Researcher: The target is YmaF from Paenibacillus, possibly a single domain of it: MNPQSLHANRTVEPEGPAHAHEFRIRTAPALGHTHHMLLYTYAVNGTGEDGHIHMFQGHTLMADGSHFHRVTGQTGPAIPLPGGKHYHEASGELDDEPFQPKGGYYTTMLSVPRHVHGYAGRSGPPIGTEPPGW

The starting design is a 66-residue minibinder: VSEEYLNAFLQLSEDGKPEIVFEIERDGKLVLFYVPITKPGQLAEIPPDGDLESFIRIAREILKKR

How does it sit?

Modeller: Its first strand pairs with the target backbone at Leu38, and its third strand at Tyr106. Binder Phe9 lies against target Gln57, Gly58 and His59, while binder Glu23 forms a salt bridge with target Arg70. Binder helices cover target Tyr40 and Tyr42. All structures and outcomes here are computational predictions that experiments would have to verify. The best design so far is called the parent.

Researcher: What does N7R do in the binder's first strand?

Modeller: It is superior by the score and becomes the parent. Asn7 hydrogen-bonds to target Gln57, whereas arginine sits near target Arg70, an unpromising pairing of like charges. The benefit may instead come from a new backbone hydrogen bond between binder Leu10 and target Tyr40.

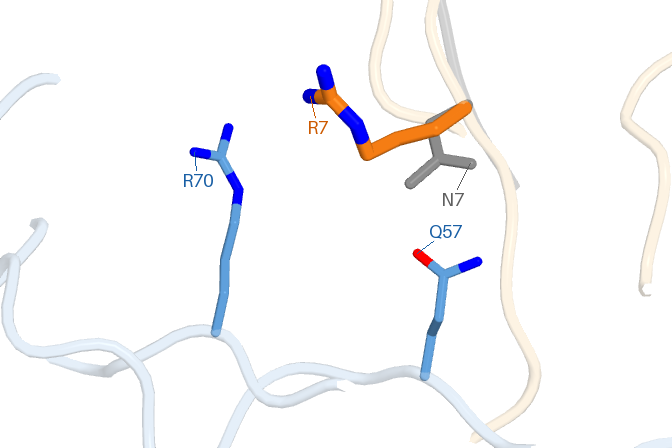
N7R beside target Gln57 and Arg70, with the old side chain gray, the new one orange and target residues blue. Dashes in these pictures mark polar contacts in a single prediction; the text counts only contacts that most of the models share.

Researcher: What about L12I with L43E?

Modeller: The pair is far inferior by the score, with no reliable binding pose. In the parent, binder Leu12 and Leu43 both rest against target Tyr40, and Leu12 also pairs with target Leu38. Branching nearer the backbone or adding charge beside that ring could each spoil the fit.

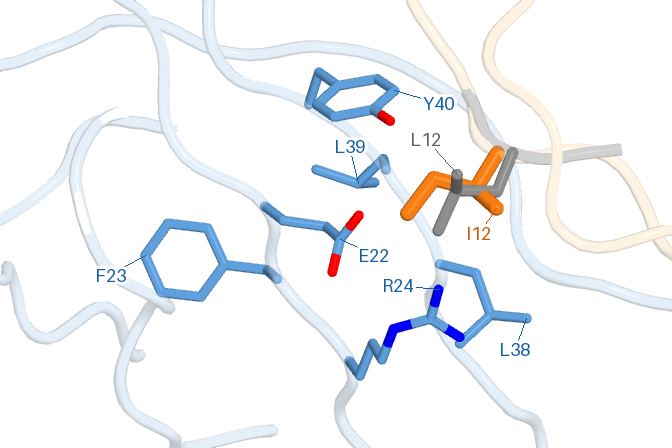
L12I with target Glu22, Arg24, Leu38 and Tyr40.

Researcher: And Q11N, in the first strand?

Modeller: By the score it is far inferior. Gln11 only grazes the target, while the shorter asparagine hydrogen-bonds to target His59. However, the binder shifts: its Phe9 leaves His59, and its Leu10 loses the backbone bond to target Tyr40. The new bonds seem to come at the expense of strand pairing.

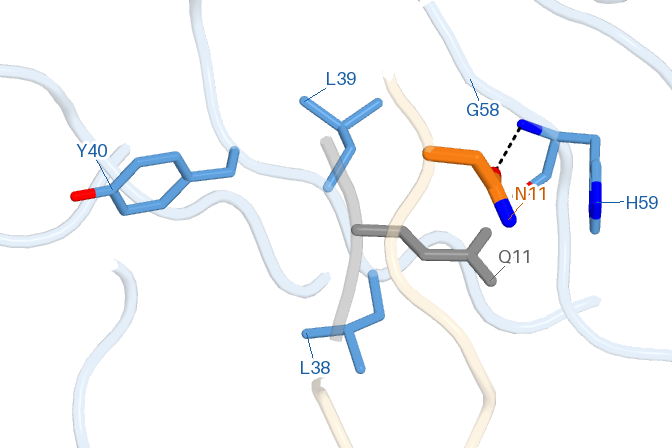
Q11N near target Leu39, Tyr40, Gly58 and His59.

Researcher: How do G41R and L52R, one in each helix, fare?

Modeller: Together they are superior by the score, and both are carried forward. Binder Arg41 brushes target Gly128, as glycine does, and also Glu130; position 52 has no lasting contact either way. Binder Ala8 and Gln11 gain hydrogen bonds to target Tyr42 and His59, while some contacts with target Tyr105 and Tyr106 disappear. Neither replacement can be credited alone.

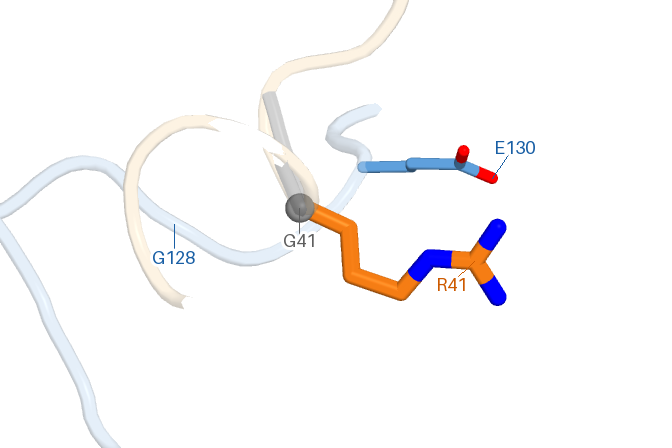
G41R near target Gly128 and Glu130.

Researcher: What happens with F9R and E25W?

Modeller: This trial is far inferior by the score, and no dependable pose emerges. It swaps the ring lying on target Gln57, Gly58 and His59 for a flexible, charged chain, and removes binder Glu25's salt bridge to target Arg70. Either change could matter.

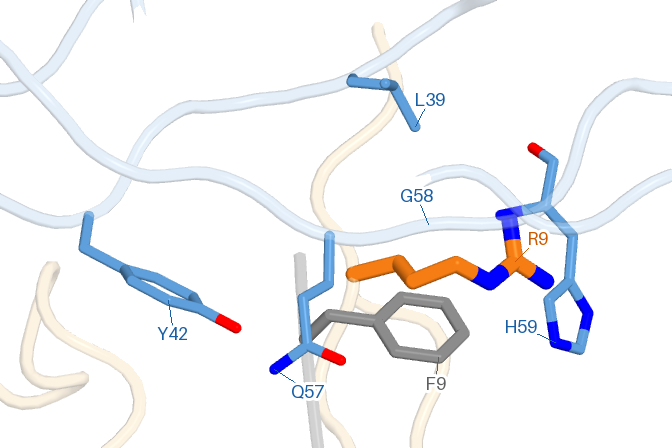
F9R laid onto the parent's pose, with target Gln57, Gly58 and His59.

Researcher: And P18G, in the second strand?

Modeller: The score rates it far inferior. Proline nestles against target Tyr40 and Trp134, but glycine holds no contact. The pose moves, and binder Glu23 and Leu32 lose target His59. Proline probably supplies both stiffness and a nonpolar surface.

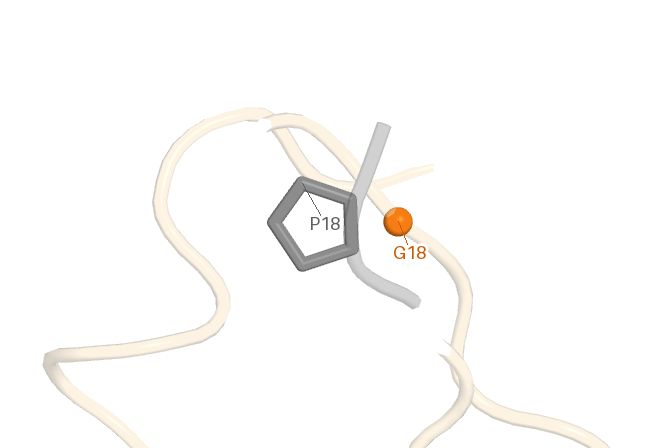
P18G, with the parent laid onto the new pose.

Researcher: What does P40I do in the first helix?

Modeller: It too is far inferior by the score, leaving no trustworthy pose. Binder Pro40 fits against the target loop at Thr129, Glu130, Pro131 and Trp134. Isoleucine is also nonpolar, so shape or backbone constraint is the likelier issue.

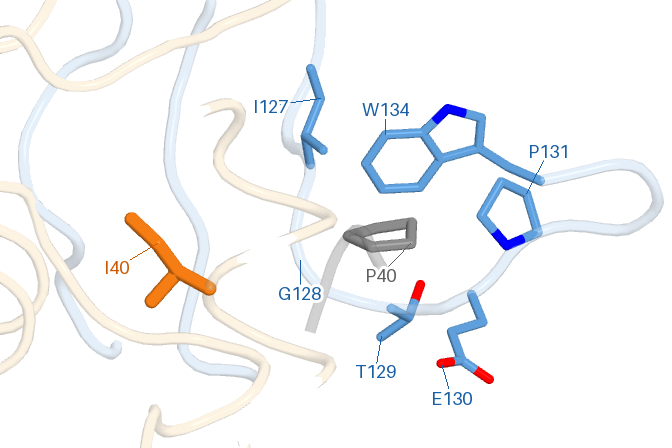
P40I laid onto the parent's pose, beside target Thr129, Glu130, Pro131 and Trp134.

Researcher: How about the loop replacements K39R and D49N?

Modeller: They are level with the parent by the score and are not kept. Lysine already touches target Glu130; arginine adds a salt bridge there and reaches target Trp134. Binder position 49 only skims target Tyr42 in either form. An exposed salt bridge may add little, since water competes for both charges.

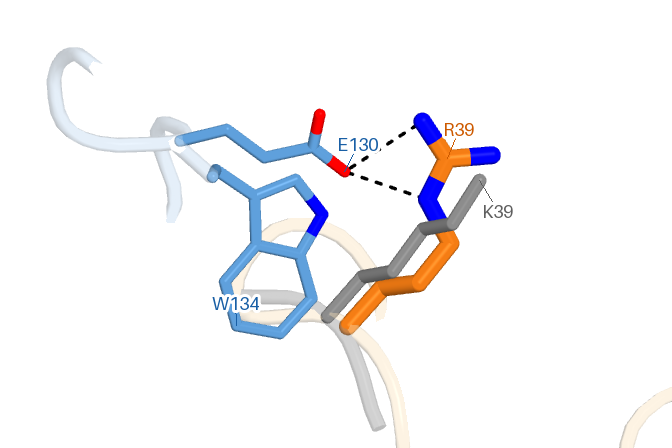
K39R with target Glu130 and Trp134.

Researcher: What about F9H with L30N?

Modeller: The result is inferior by the score. Histidine keeps phenylalanine's contacts with target Gln57, Gly58 and His59. In the third strand, asparagine retains the backbone bond to target Tyr106 but loses leucine's contacts with target Phe68, Arg70 and Phe99. Leaving that largely aromatic patch is a plausible cost, though histidine's polarity may contribute.

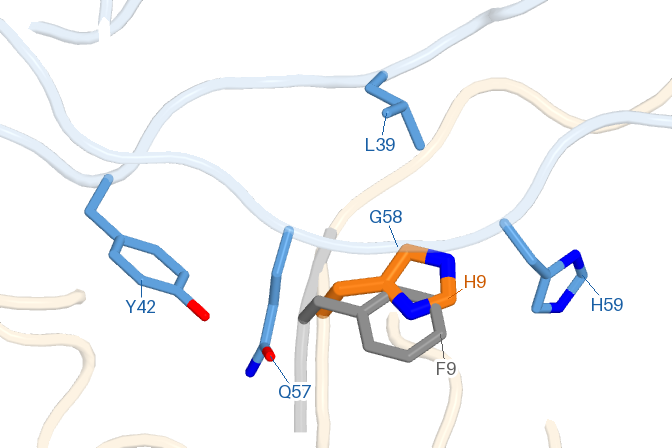
F9H against target Gln57, Gly58 and His59.

Researcher: And A8G with E25W?

Modeller: By the score, that pair is inferior. Binder Gly8 keeps alanine's backbone bond to target Tyr42, although glycine may loosen the strand. Binder Trp25 gives up the salt bridge to target Arg70 and finds no stable partner. A pose survives here, which suggests F9R contributes to its loss in the other E25W trial.

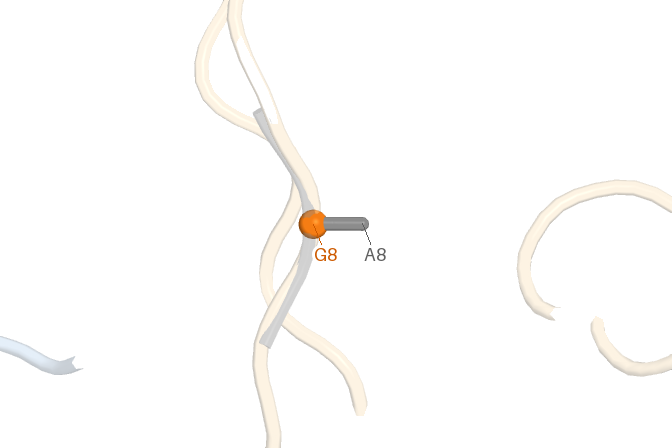
A close-up of A8G.

Researcher: What do R41Q and A44E do in the first helix?

Modeller: They are far inferior by the score, without a credible pose. Binder Arg41 has only glancing contacts, but Ala44 fits against target Ala18 and Gly128. Glutamate may be too large and charged for that spot, and the pair also makes the helix more negative near target Glu130.

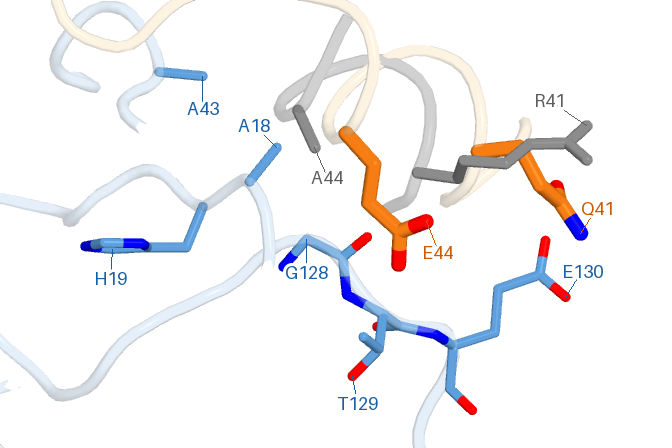
A44E and R41Q laid onto the parent's pose, near target Ala18, Gly128 and Glu130.

Researcher: How does P40W fare?

Modeller: The score places it far inferior to the parent. Tryptophan keeps target Pro131 and reaches target Tyr40 and Gly128, but loses proline's hold on Thr129, Glu130 and Trp134. Elsewhere, binder Glu25's salt bridge breaks. The large ring seems a poor substitute for proline's compact fit.

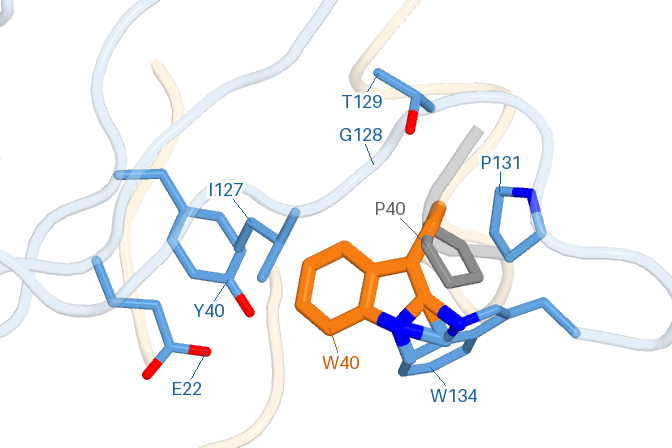
P40W among target Tyr40, Gly128, Pro131 and Trp134.

Researcher: And G28S with P40S?

Modeller: This combination is far inferior by the score. Binder Ser40 trades proline's loop packing for a hydrogen bond to target Glu130, while binder position 28, in a loop, remains peripheral near target Thr107. The pose shifts, and binder Ile46 loses its backbone bond to target Ala43. The result fits a preference for proline, but G28S could also be responsible.

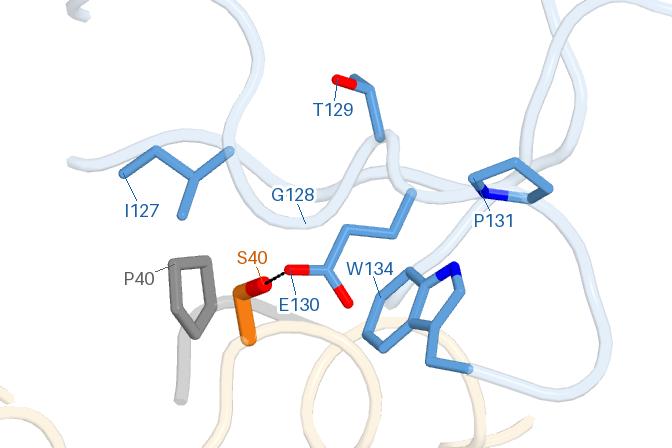
P40S beside target Glu130, Pro131 and Trp134.

Researcher: What about L32Q, in the third strand?

Modeller: It comes out far inferior by the score. Leucine lies against target His59 and Tyr106. Glutamine still touches Tyr106 and hydrogen-bonds to His59, but binder Glu23 loses its own bond to His59, and binder Glu25 its salt bridge. A polar group here apparently disturbs the neighboring network.

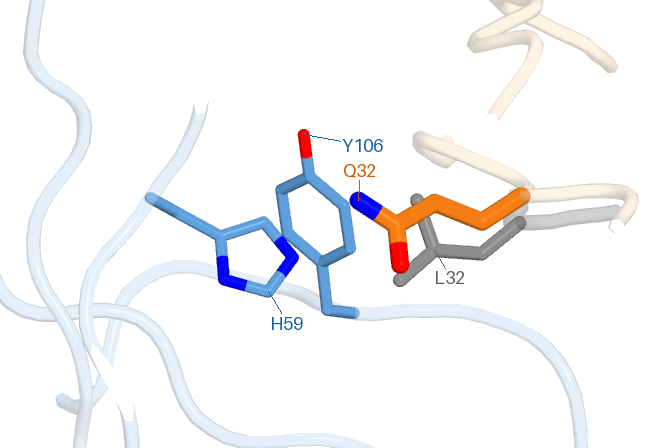
L32Q with target His59 and Tyr106.

Researcher: What happens with L10S and K39R?

Modeller: The pair is superior by the score and becomes the parent. Serine preserves leucine's backbone bond and contact with target Tyr40, so bulk seems unnecessary there. Binder Arg39 gives up lysine's contact with target Glu130 and merely brushes Trp134. These contacts do not explain the gain, and neither replacement is tested alone.

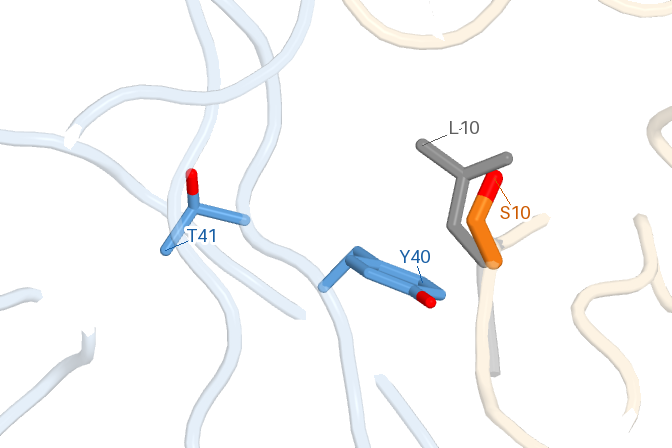
L10S beside target Tyr40 and Thr41.

Researcher: And L12A with L30M?

Modeller: By the score they are far inferior. Both keep their backbone bonds, but binder Ala12 no longer reaches target Glu22 or Tyr40, and binder Met30 leaves target Phe68, Arg70 and Phe99 for Tyr106. Strand pairing seems insufficient without well-fitting side chains.

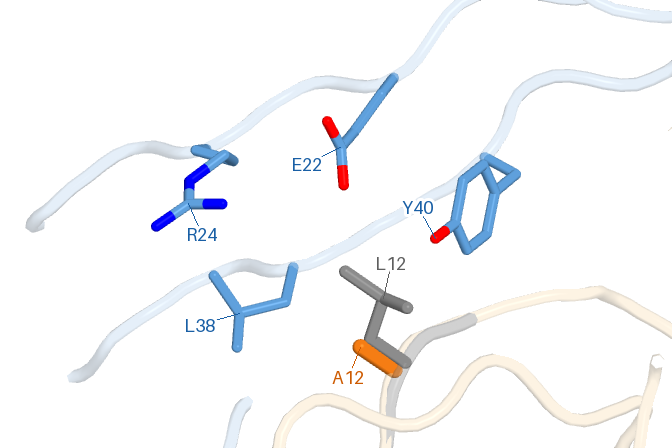
L12A with target Glu22, Arg24, Leu38 and Tyr40.

Researcher: What does G28S do by itself?

Modeller: It is far inferior by the score. Glycine lightly touches target Phe99, Tyr106 and Thr107; serine makes no lasting contact. Farther away, binder Ala44 loses its packing and binder Ile46 its backbone bond. The loop may need a conformation that glycine adopts more easily, so the earlier paired result cannot be pinned on P40S.

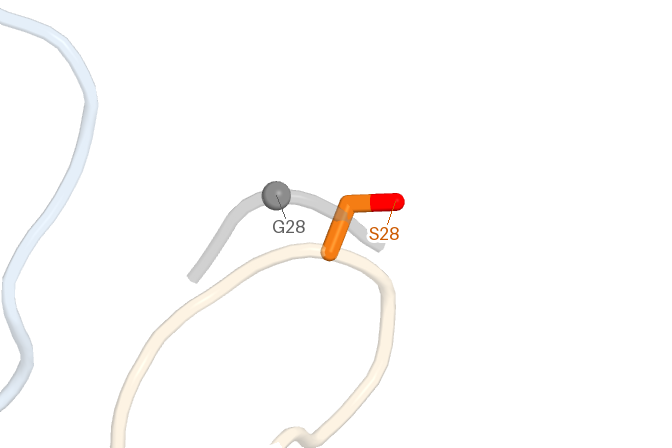
A close-up of G28S.

Researcher: Which design is best overall?

Modeller: The one carrying N7R, L10S, K39R, G41R and L52R. It is far superior to the start by the score, with a confidently predicted interface. Its sequence is: VSEEYLRAFSQLSEDGKPEIVFEIERDGKLVLFYVPITRPRQLAEIPPDGDRESFIRIAREILKKR

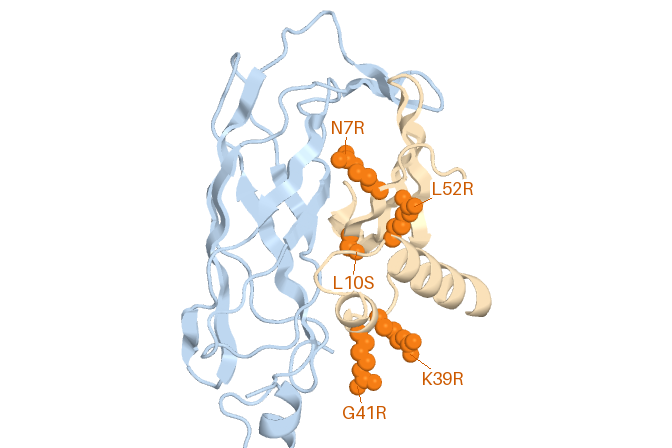
The final complex, with the target pale blue, the binder pale orange and side chains that differ from the start as orange spheres.

Researcher: So what does this target want from a binder?

Modeller: The predictions favor backbone pairing with target Leu38, Tyr40, Ala43 and Tyr106, supported by closely fitting side chains. On the binder, that means an aromatic ring at position 9, leucines at 12, 30, 32 and 43, a small residue at 44, and glutamates at 23 and 25 facing target Arg70, although much of this evidence comes from paired replacements. Single replacements support keeping binder Gln11, Pro18, Gly28, Leu32 and Pro40. Arginines are accommodated at the binder's margins, and serine at position 10. The predictions argue against putting charge into snug nonpolar sites, replacing those prolines or that loop glycine, and gaining a hydrogen bond at the cost of existing ones.